Sequence changes in a minibinder against the HTH-type transcriptional regulator LrpC

The target is bacterial LrpC, with the sequence: MPPKTEPSLDTFDLRILALYQHDTQVPAAEIGAQVGLSAAAVQRRLKRLRETRVIEAETARVSPKSVGLPVTCVVAVDLRDESTREMTRFKRRMVARTEVQQCYYVTGQADFMLIVIAASMEAYEAFTREALLDDANVKSFTTHVVMDRVKVGMSLPIRD

The 64-residue binder starts as: VSPRKLSRFLNALANLQQHGAMVARRAEEQGDDAIRIRLDVELEFSDTGNDDDDILAASLTVTR

Backbone model:
């Protein structure tokens, strides 16, 4: 088998990504001035970074409170049967729920950690019933109500 | 203790109580004896005058 080809990132790519990840509305000329490239060179690199999926998505971050979703919970989930088949089934079910903003398979006593967004505690309870309690493989779950969304984002500590 | 931090905690605790009450009500309506609900609360105010030493923690666990 020939070796797999990974995207090759140079220092310019990393510096572009470090800036771009915070604001995709920044003009290419402005990025270029900061990293030492022409606007055209920046645009060409961004296009390649999208095509190779180094840039996985370009999305807006919406305020949950502004759109009527003020409840955030951190949820630890413990499963009874931890076989590969059952773990895959649970992951798929979590991916399918829009209330689940994030889902992590973790080390420790819990199997999964979820970030759940809801319009109310009533909506949250309905979610836990449908997605967790009604699943016979869910042994237990623990709810932590978020008091403050101190830092919420996807930005990475990129170094050049 | 910071009044703002305490207010946020009490609001979060009220949300956990509502969560537990709804789970308990649903279990009663369905005759489900197997569900256990545990509320863990730890509230400790330090006498040092430093709010960072206060403990405000709560969680609710539902077990089948």
């Amino acid at each position: 088998m020939p070796p797999k080809t990974e995207p090759s990132l140079d220092t310019f790519d990393l510096r572009i990504l470090a800036l771009y990840q915070h604001d995709t509305q920044v003009p290419a000329a402005e990025i270029g001035a900061q990293v030492g490239l022409s606007a055209a060179a920046v645009q060409r690199r961004l296009k390649r970074l999208r095509e190779t999926r180094v840039i996985e998505a370009e999305t807006a971050r919406v305020s949950p409170k502004s759109v009527g979703l003020p409840v955030t919970c951190v949820v630890a989930v413990d499963l009874r049967d931890e076989s590969t088949r059952e773990m895959t089934r649970f992951k798929r079910r979590m991916v399918a729920r829009t209330e689940v903003q994030q889902c992590y398979y973790v080390t420790g006593q819990a199997d999964f950690m979820l970030i759940v967004i809801a319009a109310s505690m009533e909506a949250y309870e309905a979610f836990t019933r449908e997605a967790l309690l009604d699943d016979a493989n869910v042994k237990s779950f623990t709810t932590h109500v978020v008091m403050d969304r101190v830092k919420v984002g996807m930005s990475l500590p990129i170094r050049d | 203790v910071s009044p703002r931090k305490l207010s946020r905690f009490l609001n979060a605790l009220a949300n956990l109580q509502q969560h537990g009450a709804m789970v308990a009500r649903r279990a009663e309506e369905q005759g489900d004896d197997a569900i256990r609900i545990r509320l863990d609360v730890e509230l400790e105010f330090s006498d040092t005058g430093n709010d960072d030493d206060d403990i405000l923690a709560a969680s609710l666990t539902v077990t089948r």

Every structure and binding outcome described here is a computational prediction, not a measurement.

Trial 1 makes H19V, M22N and S59Q in the template, the best design so far. In the binder's first helix, H19 contacts target M121, Y124 and F141 and hydrogen-bonds to T143, while M22 touches target M121, E122 and E125. S59, in its second strand, touches target H144. The predicted interface is about as good as the template's, which is retained. V19 and N22 reach only target E125, while Q59 adds T142, so losses and gains may offset each other.

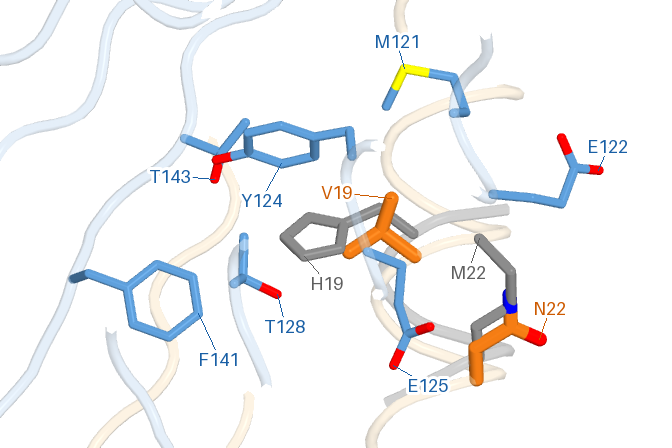
H19V and M22N near target M121, E125 and F141, with old side chains gray, new ones orange and target residues blue. The close-ups each come from a single predicted structure, whose polar contacts are dashed; the text follows the consensus of the predictions, so the two can differ.

Trial 2 makes L60I and T61S in the second strand. L60 pairs its backbone with target T143, and T61 touches and hydrogen-bonds to target T142. With both changes, binding is expected to decrease. No reliable bound structure emerges, so the cause is unclear, though serine favors a strand less than threonine does.

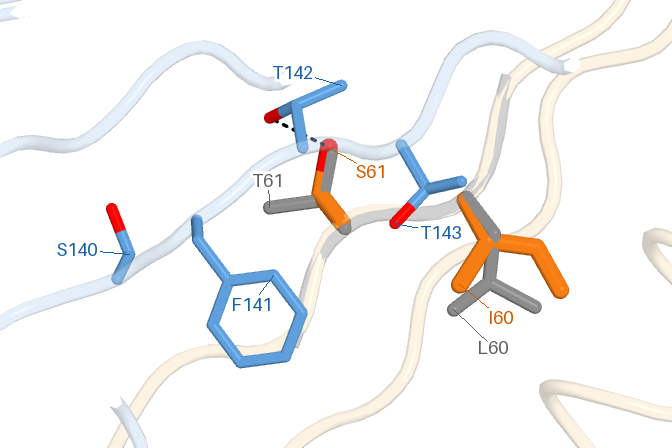
L60I and T61S near target F141, T142 and T143.

Trial 3 makes L16Y, replacing a first-helix leucine that rests against target T143 and V145. This change is predicted to undermine the interaction. The binder's placement becomes uncertain, perhaps because the rigid ring fits poorly in the space leucine fills.

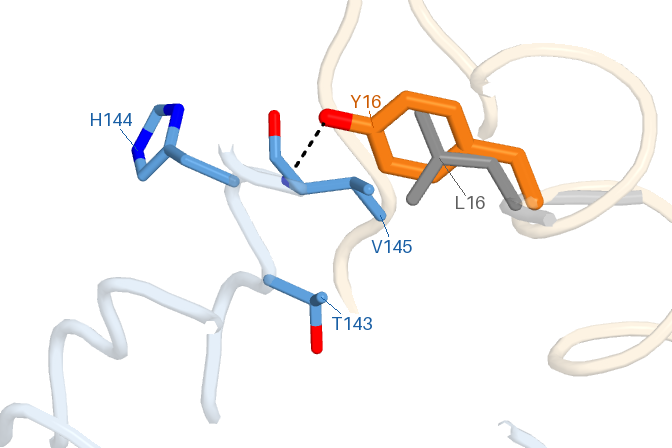
L16Y near target T143, H144 and V145.

Trial 4 makes R26H and R64Q. Helical R26 lies against target R129, and terminal R64 touches target L133, with backbone hydrogen bonds to R80 and K139. The pair is predicted to give a better binder, which becomes the template. H26 still touches target R129, and Q64 keeps the old contacts while adding hydrogen bonds to the target backbone at L133, D135 and V138. Each change removes a positive charge near a target arginine (R129 or R80), so reduced repulsion may help, but their contributions cannot be separated.

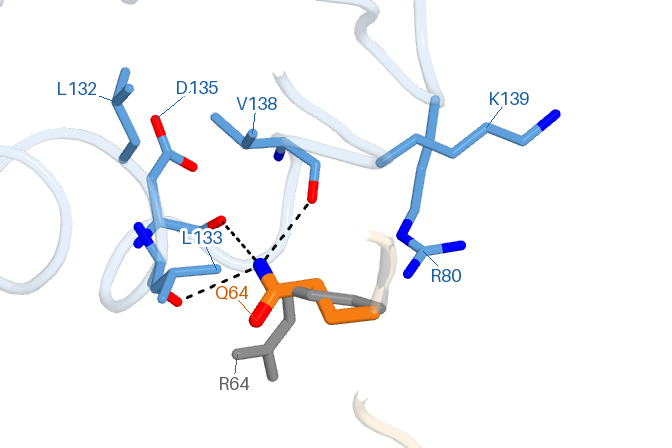
R64Q near target R80, L133, D135 and V138.

Trial 5 makes R8P and Q64M. R8, early in the first helix, touches target M147 and forms a salt bridge with D148, while Q64 holds the hydrogen bonds just described. Relative to the template, the modelled interaction is weaker. P8 loses the salt bridge and only grazes target M147. M64 gains packing against target V138 and F141 but cannot make glutamine's side-chain hydrogen bonds. Either polar loss could be responsible.

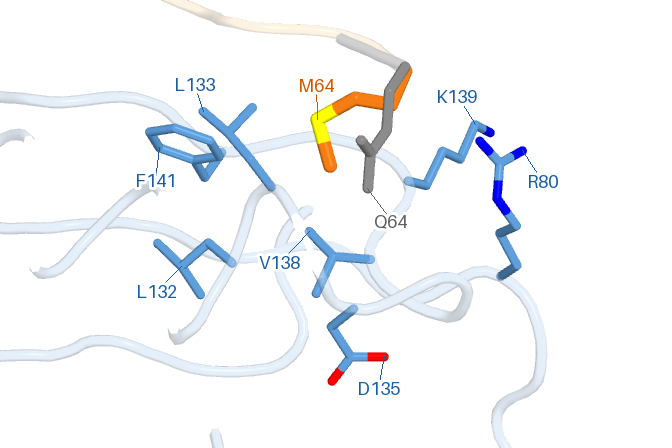
Q64M near target L133, D135, V138 and F141.

Trial 6 makes H19F, at the histidine that contacts target M121, Y124, F141 and T143. The predicted interface is better than the template's, and the change is carried forward. F19 gives up the hydrogen bond to target T143 but packs against M121, Y124, E125, T128 and F141. A larger, nonpolar ring probably suits this largely hydrophobic patch well enough to outweigh the lost bond.

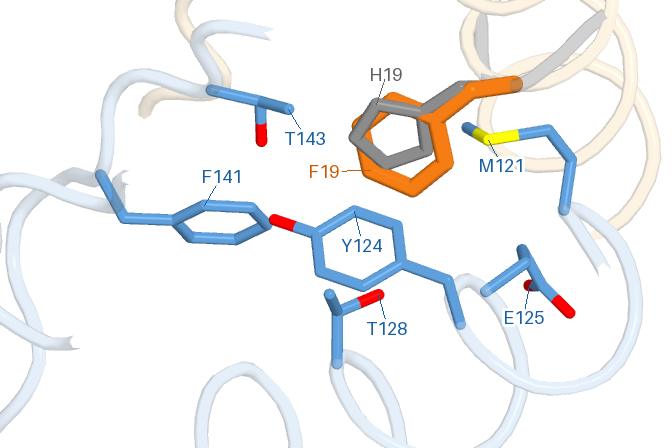
H19F near target M121, Y124, T128 and F141.

Trial 7 makes L16E, at the leucine facing target T143 and V145. Binding is expected to fall sharply. No dependable complex is obtained, plausibly because a carboxylate is costly to bury against these uncharged residues.

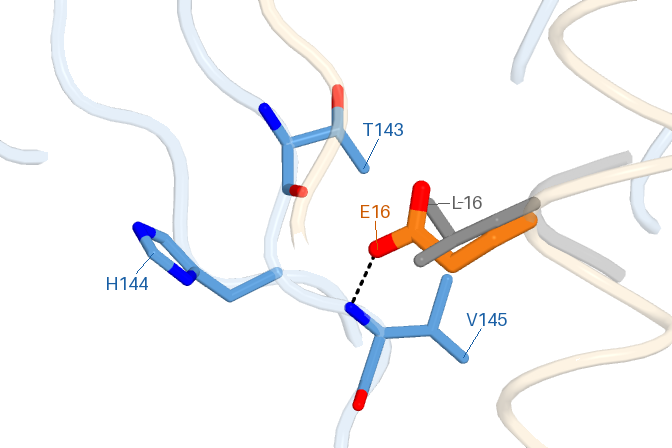
L16E near target T143, H144 and V145.

Trial 8 makes D32N, in a binder loop with no persistent target contact. The interaction is predicted to be essentially undisturbed, and the template stands. N32 also stays clear of the target, which probably explains the indifference. A hydrogen bond appears between binder Q18 and target E122, without evident benefit.

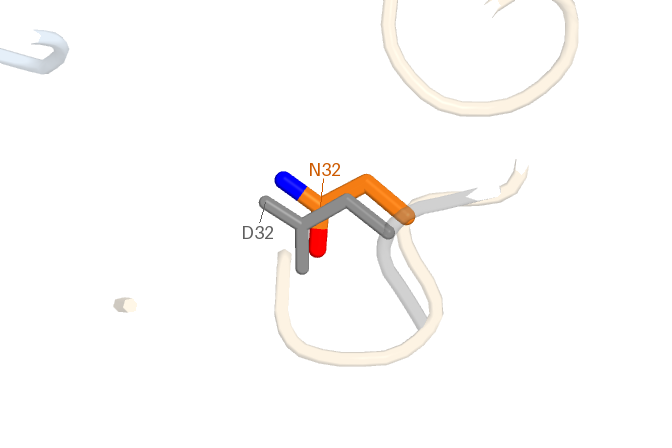
D32N, with no target residue close enough to be drawn.

Trial 9 makes A34D and T48S in loops and L43E in the first strand, none of which consistently touches the target. Together they are predicted to give a better binder, and all three enter the template. The new residues make no lasting target contact either, so the contacts do not explain the gain.

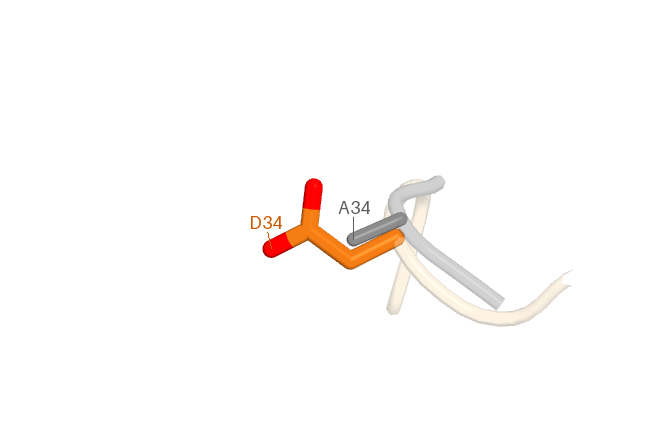
A34D, with no target residue near enough to be shown.

Trial 10 makes R8K and F9P. Both original residues touch target M147, and R8 also pairs with D148. The computed interaction is weaker than the template's. P9 still touches target M147, but K8 has no stable contact despite keeping the charge. Lysine may lack the reach and hydrogen-bonding geometry of arginine, and proline may also distort the helix.

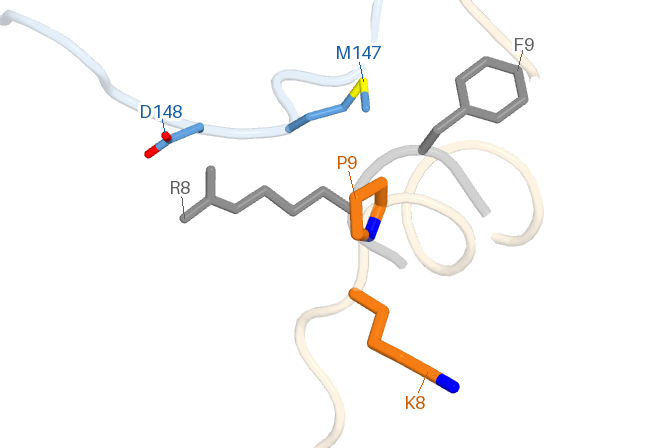
R8K and F9P near target M147 and D148.

Trial 11 makes R8Y, A12Q and S59V. R8 engages target M147 and D148, helical A12 sits against V145, and S59 touches H144. The predicted interface is worse than the template's. Y8 retains only target M147, Q12 contacts M147 instead of V145, and V59 adds T142. Binder F9 also loses M147. The missing salt bridge or crowding at position 12 may be the cause.

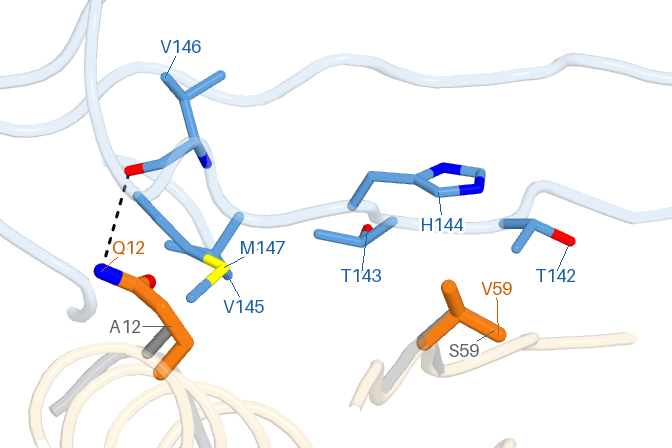
A12Q and S59V near target T142, H144, V145 and M147.

Trial 12 makes M22W and V62E. M22 touches target M121, E122 and E125, while V62, in the second strand, packs against target L133 and F141 and pairs with the F141 backbone. Binding is expected to drop steeply. The complex cannot be modelled with confidence. A charge against two hydrophobic residues is a plausible cause, although tryptophan's bulk may contribute.

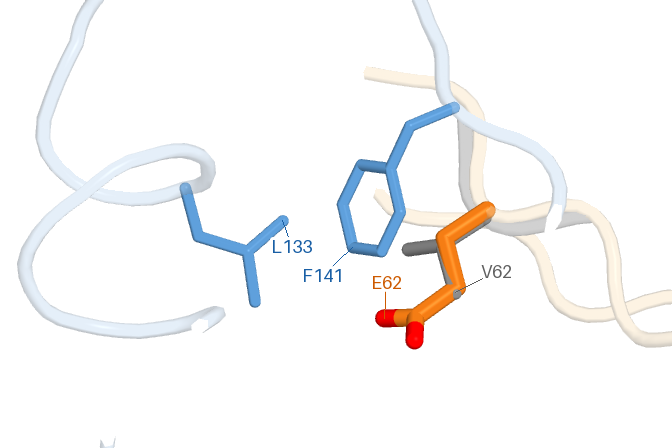
V62E near target L133 and F141.

Trial 13 makes A58H and Q64K. A58, in the second strand, only brushes target H144, and Q64 bonds to the target backbone at L133, D135 and V138. These changes are predicted to undermine the interaction severely. H58 touches target M147 and K64 preserves glutamine's contacts, while binder V62 loses target L133. The contacts explain little of so large a decline, though restored positive charge near target R80 or bulk at position 58 may matter.

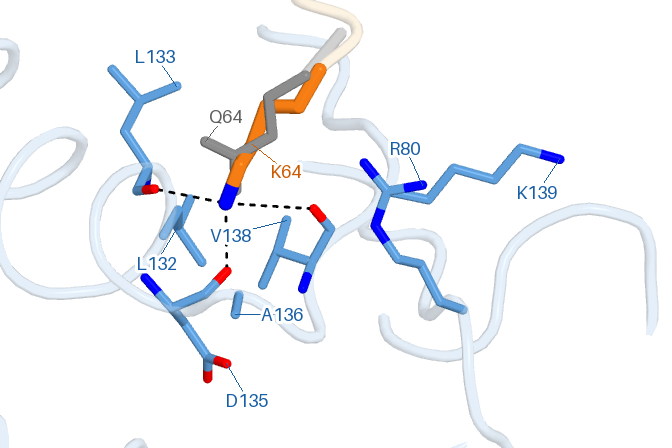
Q64K near target R80, L133, D135 and V138.

Trial 14 makes F19I and T61D. F19 covers the patch around target Y124 and F141, and T61 hydrogen-bonds to target T142. The pair is predicted to give a much poorer binder. I19 reaches only target M121 and Y124, D61 keeps the hydrogen bond, and binder V62 again loses target L133. Reduced packing may contribute, but valine at 19 is tolerated in place of histidine in trial 1, so aspartate's low strand propensity is also suspect.

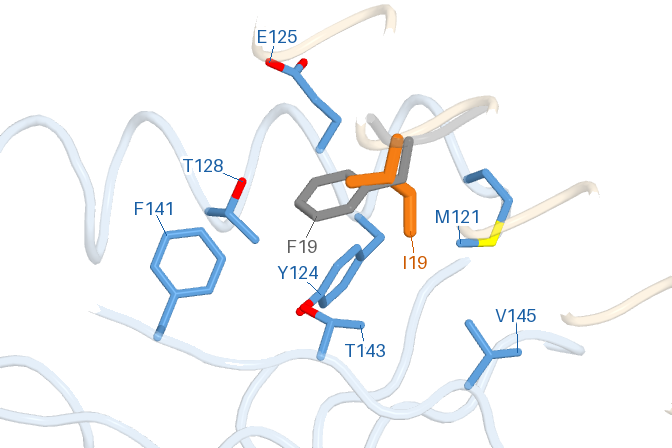
F19I near target M121, Y124, T128 and F141.

Trial 15 makes F19D, H26K and L60Q. F19 occupies the hydrophobic patch, H26 touches target R129, and L60 pairs with target T143. Relative to the template, the modelled interaction is far weaker. No trustworthy binding mode is found. D19 would bring negative charge near target E125 and K26 positive charge near R129, but no single change can be blamed.

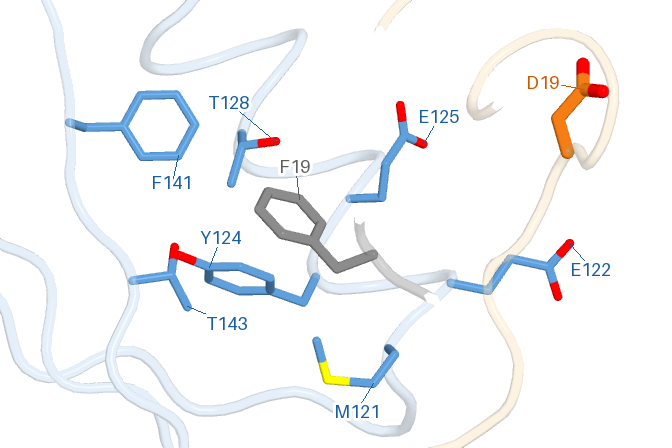
F19D near target M121, Y124, E125 and F141, with the variant superimposed on the template's pose.

Trial 16 makes R8W, L16N and I35L. R8 forms the salt bridge with target D148, L16 rests on T143 and V145, and loop residue I35 skims L133. The predicted interface is much worse than the template's. W8 touches target M147 and D148 without a salt bridge, and N16 scarcely reaches either of leucine's partners. These losses probably outweigh the closer contact of L35 with target L133.

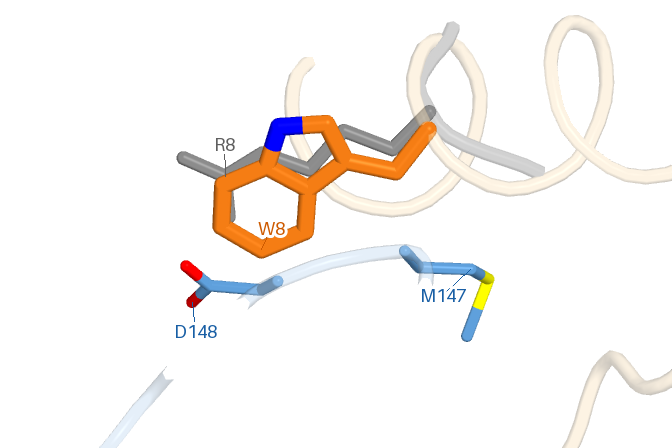
R8W near target M147 and D148.

Trial 17 makes L16V and T63I. L16 contacts target T143 and V145, and T63, in the second strand, touches target S140. Binding is expected to decrease relative to the template. I63 keeps its contact, but V16 loses target T143, which binder F19 now touches. Valine may be too short and less suited to a helix, although T63I could share responsibility.

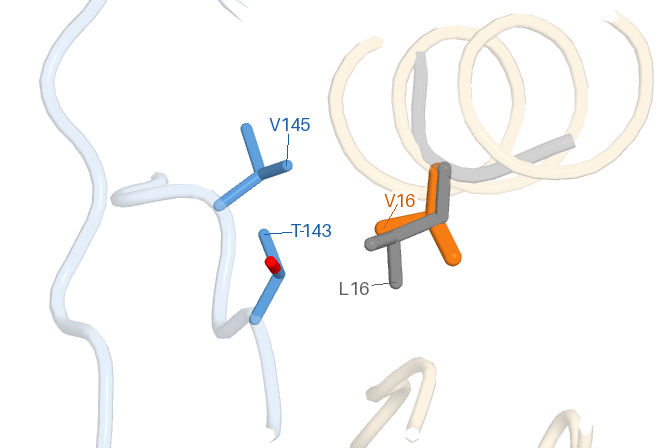
L16V near target T143 and V145.

Trial 18 makes L16K, again at the leucine against target T143 and V145. This change is predicted to undermine the interaction greatly. The binder finds no well-defined position. Since glutamate fares similarly, the site probably disfavors charge of either sign.

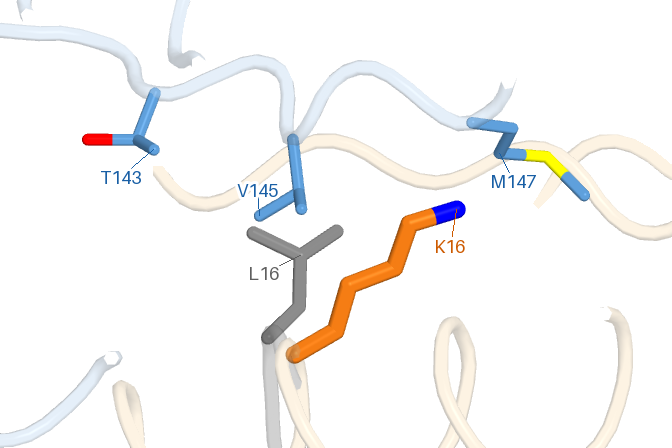
L16K near target T143, V145 and M147.

The best design is that of trial 9, which carries H19F, R26H, A34D, L43E, T48S and R64Q. It has a confidently modelled interface and is predicted to bind far better than the starting design. Its sequence is: VSPRKLSRFLNALANLQQFGAMVARHAEEQGDDDIRIRLDVEEEFSDSGNDDDDILAASLTVTQ

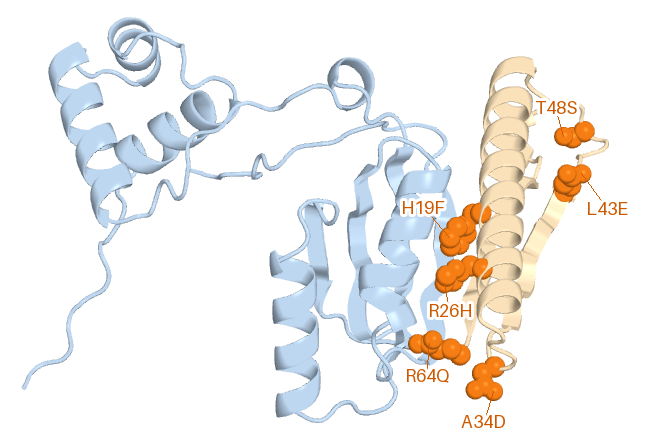
The final complex, with the target pale blue, the binder pale orange and side chains that differ from the start as orange spheres.

For this target, the predictions favor a binder helix laid over M121 and V145, beside a strand paired with the target backbone at F141 and T143. The clearest preferences, each supported by single changes, are phenylalanine at binder position 19, against target M121, Y124 and F141, and leucine at 16, against target T143 and V145.

With less certainty, because these positions change only in combination, they favor arginine at 8 for target D148, a small residue at 12, threonine at 61 and hydrophobic valine at 62. They also favor histidine at 26, beside target R129, and a neutral hydrogen-bonding glutamine at 64. The features to avoid are charge or a bulky ring at 16 and, more tentatively, charge at 19 or 62, proline at 8 or 9, and positive side chains near target R80 and R129.